# Sequence variants of a minibinder against a plasmid stabilization protein

The target is a plasmid stabilization protein from Cytophagales.

Target sequence: MQVYITPRAERNFDSIVDDIKQKWGQKTAKEFIQKVDEIFKLLKNYPLMGQVENNDIRGFQLSRQTRILYRIRDNKIIVLSFFDVRQDPKKKLG

Starting binder sequence: SLLERLRDILEKSANKGFAQLVAIYLDKLIEEAKTSAAGRAFLNQFIKDAITFLEDFRTFDEEFRQQ

This is the structural model for those sequences.
């Protein structure tokens, strides 16, 4: 199963990485990127692990600070957003 | 057993949200494993993959938590 990242989710991810780099440095940001990649590898094999949030939308916590929302369509995982729970929670899909 | 090891890792995990998600999915897979050999094989592979992932992820989460 392939992972597809929407333009919105890509912008969300880049923003989170930049924030981590600013607050905790480049080494920590690189580790976060690596762990997200590992989470996607796990998700490819176990796409139903995420808790159903709404209809087709599933979510799970990537870390204490970061939540992912995704949908399964046509044997693809479509990542809809990354959300940092320390930022503004009303922007989960925004 | 690997199952007992996974449950111990989940109980001790600093990322309680993700650990709870894994635990819920694990329980679903255990129920399915009771009724089919394919379900048992899938469960066993998930346990191995989850342990590997969570041990690597624990190191990052602990560093991030302490800052």
């Amino acid at each position: 199963m392939q992972v597809y990242i929407t333009p919105r989710a890509e912008r969300n991810f880049d923003s989170i990485v930049d924030d981590i780099k600013q607050k905790w440095g480049q080494k920590t940001a690189k580790e976060f990127i690596q762990k997200v990649d590992e989470i996607f590898k796990l998700l490819k094999n176990y796409p139903l692990m995420g808790q159903v949030e709404n209809n087709d939308i599933r979510g799970f916590q990537l870390s204490r600070q970061t939540r992912i929302l995704y949908r399964i369509r046509d044997n693809k995982i479509i990542v809809l957003s990354f959300f940092d729970v320390r930022q503004d929670p009303k922007k989960k899909l925004g | 057993s690997l199952l007992e090891r996974l449950r111990d890792i989940l109980e001790k995990s600093a990322n309680k949200g993700f650990a709870q998600l894994v635990a819920i999915y694990l329980d679903k897979l255990i129920e399915e494993a009771k009724t089919s050999a394919a379900g048992r094989a899938f469960l066993n592979q998930f346990i191995k993959d989850a342990i590997t992932f969570l041990e690597d992820f624990r190191t990052f989460d602990e560093e991030f938590r302490q800052q």

All structures and outcomes here are computed predictions, and none has been tested by experiment.

## Mutant 1: D49N + F53M

The starting binder serves as the first template, the design on which edits are made and against which they are judged. Its Asp49 lies against target Tyr46 and hydrogen-bonds to it, while Phe53, also in helix 3, touches target Glu38, Ile39 and Leu42.

With D49N + F53M, the modelled interface deteriorates, and the template is kept. The mutant cannot be placed reliably, so its contacts are unknown. Losing either the carboxylate or the aromatic ring could be responsible.

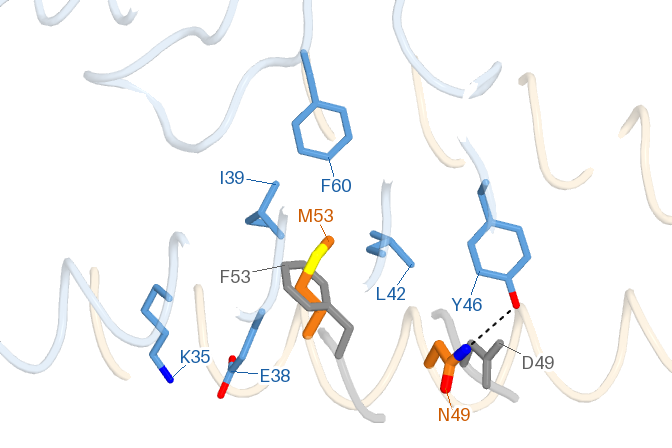
D49N + F53M, with old side chains in gray, new ones in orange, and target residues, including Glu38, Ile39, Leu42 and Tyr46, in blue. Each close-up shows one of several predicted models, with close polar atoms joined by dashes; the text counts only contacts that most of the models share.

## Mutant 2: Q45M + F60V

These edits lie far apart on binder helix 3. Gln45 makes a backbone hydrogen bond with target Tyr46, and binder Phe60 rests against Glu31, Phe32 and Lys35 of a target helix.

The mutant is predicted to bind much more weakly and is discarded. No dependable pose emerges. Valine is short and a poor helix former, so it may fail to replace the ring, although this pair alone cannot assign the blame.

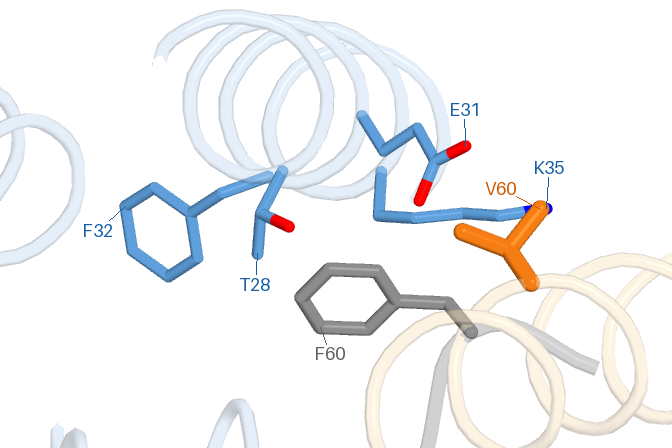
F60V, laid onto the template's pose, beside target Thr28, Glu31, Phe32 and Lys35.

## Mutant 3: D49K + F60D

D49K reverses the charge of the binder residue that hydrogen-bonds to target Tyr46. F60D puts an acid in place of the ring covering target Glu31, Phe32 and Lys35.

The modelled interface deteriorates sharply, and neither edit is kept. The binding position is uncertain, but both edits are plausible culprits: lysine cannot accept a hydrogen bond as aspartate does, and Asp60 would trade nonpolar surface for a negative charge near target Glu31.

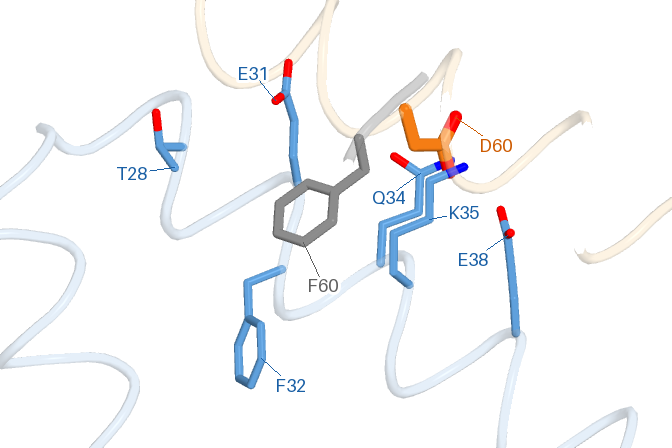
F60D, laid onto the template's pose, with target residues including Glu31, Phe32 and Lys35.

## Mutant 4: D61N

Binder Asp61, in helix 3, only grazes target Arg64, and D61N removes its charge while preserving its size.

Predicted binding is essentially unchanged, so the template stands. Asn61 has no lasting contact with the target, and binder Phe64 loses touch with target Gln65. Neither lost contact seems to contribute much in this template.

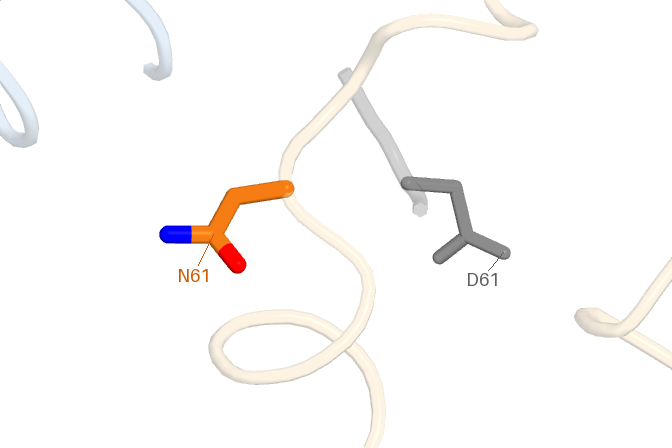
D61N, with the old binder laid onto the new pose and no target residue near enough to draw.

## Mutant 5: F64S

Near the end of helix 3, binder Phe64 meets target Trp24, Thr28 and Gln65. F64S replaces its ring with a small polar group.

The modelled interface holds about level, and the edit is not adopted. Ser64 merely brushes target Gln65. Contacts also disappear between binder Leu21 and target Phe60, binder Phe57 and target Lys35, and binder Gln67 and target Trp24. The ring appears dispensable, though the contacts do not explain why these losses cost so little.

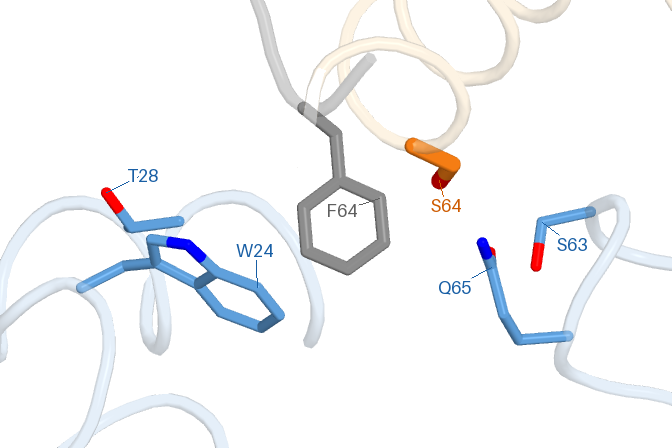
F64S near target Trp24, Thr28, Ser63 and Gln65.

## Mutant 6: D56Y

In helix 3, binder Asp56 makes a backbone hydrogen bond with target Lys35 and sits near the like charge of target Glu38. D56Y substitutes a neutral aromatic side chain.

There is no appreciable change in predicted binding, and the template keeps Asp56. Tyr56 retains the hydrogen bond and leans against both target residues. Relieving the repulsion and adding this packing are apparently not enough for a net gain.

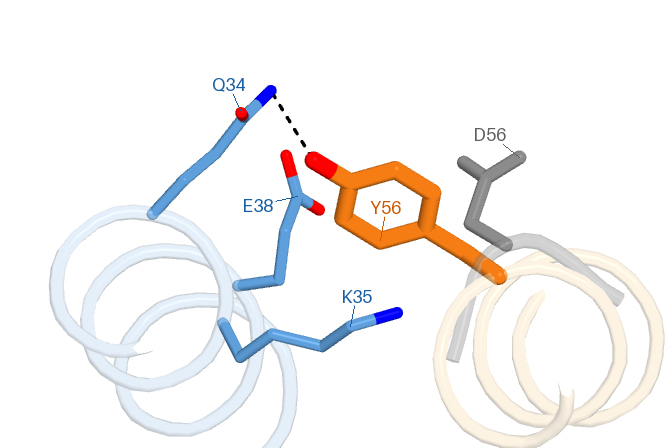
D56Y alongside target Gln34, Lys35 and Glu38.

## Mutant 7: D49R + Q67A

D49R places a long cation where binder Asp49 meets target Tyr46. Q67A trims the binder's terminal residue, which lies against target Trp24.

Weaker binding is predicted, and the pair is dropped. Without a trustworthy pose, new contacts cannot be assigned. Suspicion falls on D49R, since the earlier mutants lacking Asp49 also lose ground, but each of them carries a second edit too.

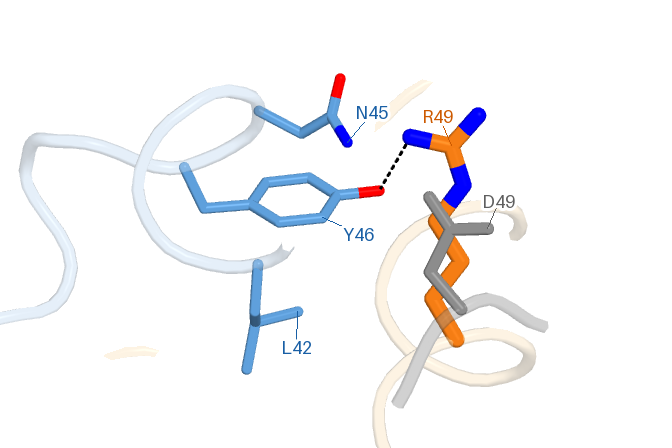
D49R near target Leu42, Asn45 and Tyr46.

## Mutant 8: L21S + F64M

L21S shrinks a residue of binder helix 2 that contacts target Met49, Gly50, Gln51 and Phe60. F64M puts a flexible chain in place of the ring beside target Trp24, Thr28 and Gln65.

The modelled interface improves, and this mutant becomes the template. Ser21 makes only glancing contact with target Met49, Gln51, Gly59 and Phe60, while Met64 settles against target Ile20, Trp24 and Thr28. Binder Phe57 loses contact with target Ile39. A smaller residue at 21 may let helix 2 sit more comfortably, or methionine may fit its patch better; the two effects are not separated.

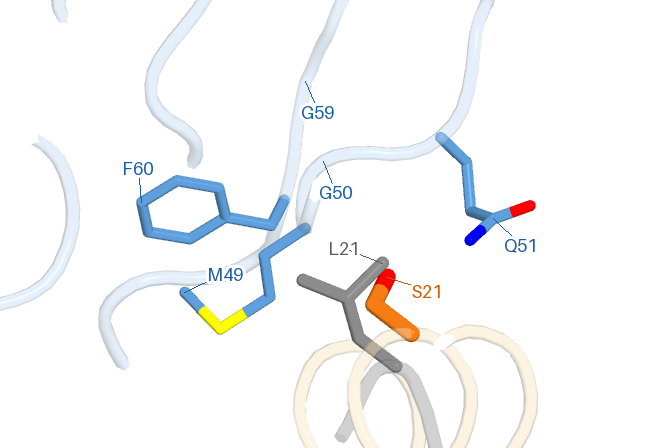
L21S facing target Met49, Gly50, Gln51, Gly59 and Phe60.

## Mutant 9: F42T

Binder Phe42, in helix 3, lies against target Tyr46. F42T exchanges it for a small, polar, branched residue.

This mutant is predicted to bind more weakly and is set aside. Its position on the target is uncertain. Threonine probably cannot cover the tyrosine as a phenyl ring does, and it may also suit the helix less well.

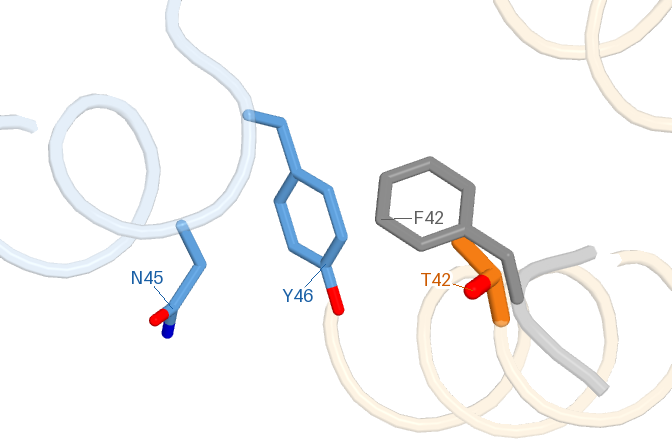
F42T beside target Asn45 and Tyr46.

## Mutant 10: I24N

In the template, Ile24 of binder helix 2 touches target Gln51. I24N makes this position polar.

The modelled interface neither improves nor deteriorates appreciably, and Ile24 stays. Asn24 forms no persistent contact with the target, while binder Asp61 comes to rest against target Arg64. Either the isoleucine's contact is peripheral or the new one offsets its loss.

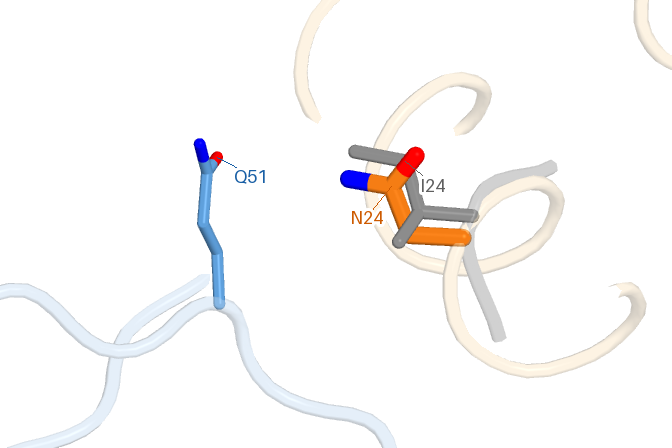
I24N next to target Gln51.

## Mutant 11: V22K + F60K

Lysine replaces both binder Val22, a helix 2 residue that skims target Met49, and binder Phe60, which covers target Glu31, Phe32 and Lys35.

Predicted binding weakens greatly, leaving the template as it is. The mutant has no reliable pose, and any attraction between the new Lys60 and target Glu31 fails to rescue it. A need for the ring at binder position 60 would fit the valine, aspartate and lysine mutants alike, although V22K may add harm of its own.

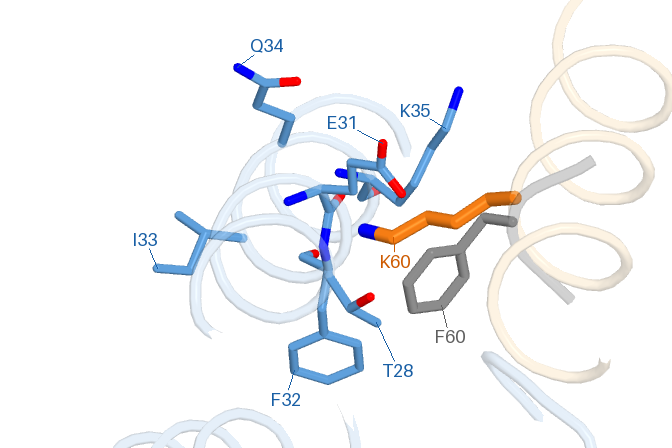
F60K, laid onto the template's pose, with target residues including Glu31, Phe32 and Lys35.

## Mutant 12: Q45M

Q45M now appears alone. In the current template, binder Gln45 is only in light contact with target Tyr46.

The mutant is predicted to bind about as tightly as the template and is not carried forward. Met45 makes a backbone hydrogen bond with target Tyr46, an interaction that need not depend on the side chain. This tolerance points to F60V as the damaging edit in mutant 2, though the templates differ.

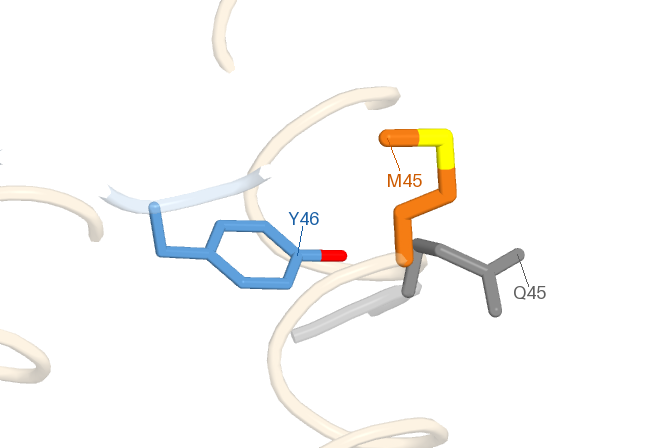
Q45M beside target Tyr46.

## Mutant 13: D49I

D49I puts a branched hydrocarbon in place of binder Asp49, which both touches target Tyr46 and hydrogen-bonds to it.

The modelled interface deteriorates severely, and the edit is rejected. No pose is certain enough to show new contacts, but here the loss belongs to position 49 alone. Isoleucine's side chain cannot accept a hydrogen bond from the tyrosine hydroxyl. Together with the asparagine, lysine and arginine mutants, this suggests a preference for a short, charged acceptor.

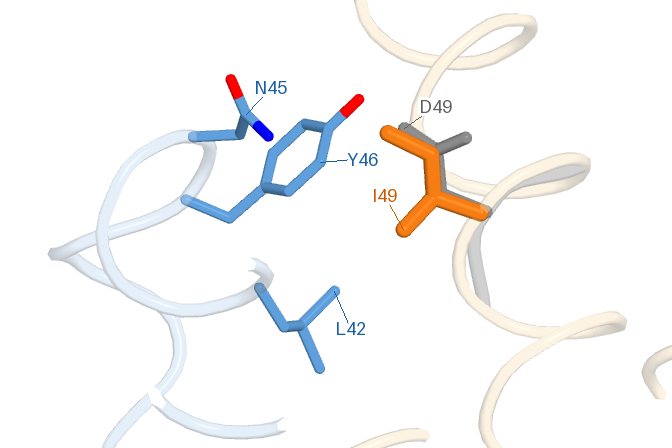
D49I near target Leu42, Asn45 and Tyr46.

## Mutant 14: F42M + R65K

F42M removes a binder ring that contacts target Tyr46. R65K changes a helix 3 residue lying against the like-charged target Arg64, while keeping it positive.

Much weaker binding is predicted, so the template is retained. The mutant cannot be positioned with confidence. Given the result for F42T, loss of the aromatic ring is a likely cause, with a nonpolar chain an insufficient substitute, but a contribution from R65K cannot be excluded.

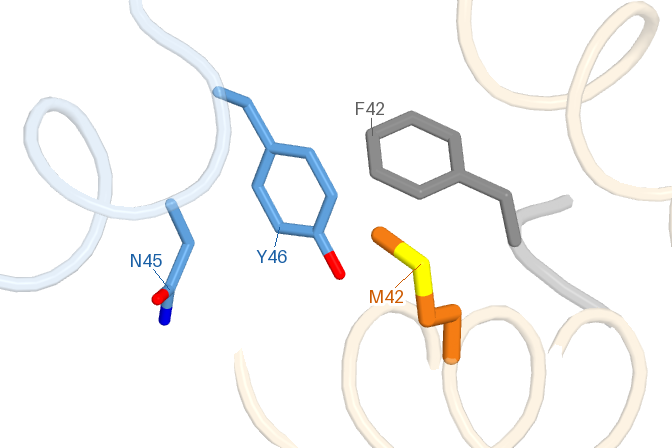
F42M beside target Asn45 and Tyr46.

## Mutant 15: M64L

Binder Met64 reaches target Ile20, Trp24 and Thr28. M64L keeps the position nonpolar but makes it shorter and branched.

Predicted binding stays much the same, and Met64 remains. Leu64 holds no consistent contact with the target. As with F64S, packing here seems to matter little, which hints that L21S is the more useful edit in mutant 8.

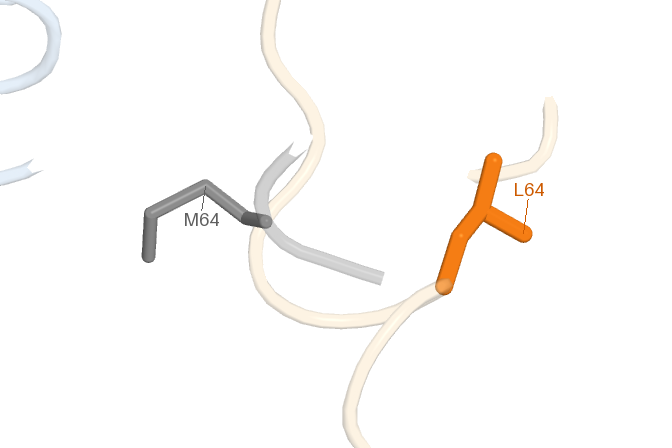
M64L, with the old binder laid onto the new pose and no target residue close enough to show.

## Mutant 16: S21T

S21T adds a methyl group to binder Ser21, which lightly brushes target Met49, Gln51, Gly59 and Phe60.

The mutant is predicted to bind more tightly and takes over as the template. Thr21 sits against target Met49 and Phe60. An intermediate size probably suits this nonpolar patch: threonine reaches surfaces that serine hardly meets, without the bulk of leucine.

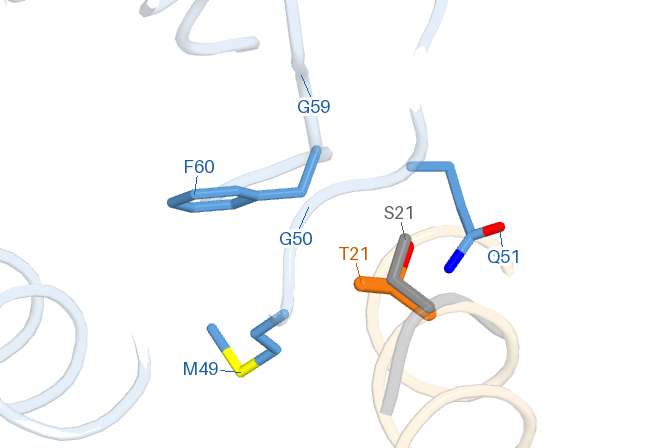
S21T facing target Met49, Gly50, Gln51, Gly59 and Phe60.

## Mutant 17: D56K

D56K reverses the charge of binder Asp56, which still makes a backbone hydrogen bond with target Lys35 and lies near target Glu38.

The modelled interface improves greatly, and the edit is kept. Lys56 forms a salt bridge with target Glu38, and the backbone hydrogen bond is gone. Nearby, binder Phe53 gains contact with target Lys35, while binder Phe57 leaves target Leu62 and picks up target Gln34 and Glu38. Because D56Y removes the repulsion without benefit on an earlier template, the gain probably comes from the new attraction and the repacking that accompanies it.

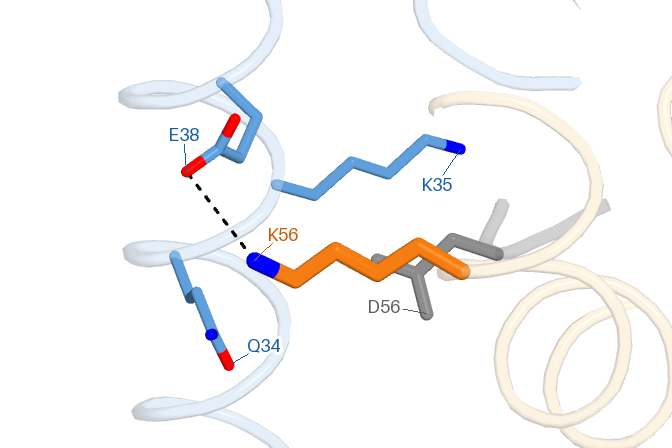
D56K alongside target Gln34, Lys35 and Glu38.

## The final design and what the target favors

Mutant 17 is the best design of the series. It differs from the start by L21T + D56K + F64M and is predicted to bind far more tightly, with a confidently modelled interface.

Final binder sequence: SLLERLRDILEKSANKGFAQTVAIYLDKLIEEAKTSAAGRAFLNQFIKDAITFLEKFRTFDEEMRQQ

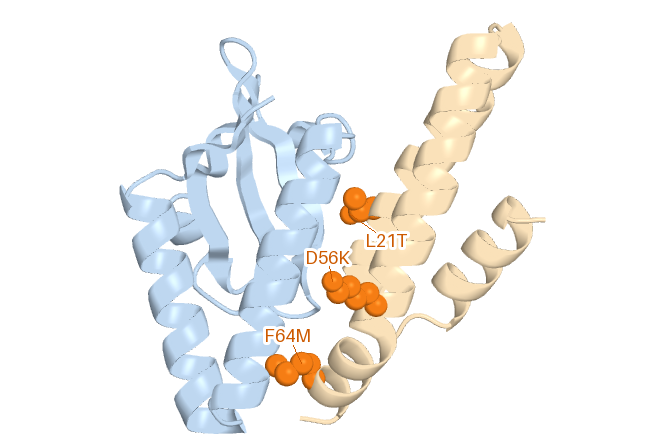
The final complex, with the target in pale blue, the binder in pale orange, and the side chains of L21T + D56K + F64M as orange spheres.

The predictions favor a binder that surrounds the target's loop residue Tyr46, with an aromatic ring at binder position 42 and a hydrogen-bonding aspartate at 49. Single edits support both preferences. Binder Tyr25 and Phe46 complete this cluster, although neither is varied.

Along the target helix from Glu31 to Ile39, the favored binder presents Phe53, Phe57 and Phe60, with a positive side chain at 56 to pair with target Glu38. The evidence for binder Phe53 and Phe60 comes from paired edits, and that for Phe57 from contacts alone. Binder Asp61 also forms a salt bridge with target Lys35 in the final model, though the value of that bridge is untested. Against target Met49 and Phe60, a compact threonine at binder position 21 fares best, alongside binder Phe18.

Binder positions 24, 45 and 64 tolerate the substitutions tried singly. The predictions argue against replacing binder Asp49, giving up the rings at binder positions 42 and 60, or leaving an acid at 56 where a lysine can meet target Glu38.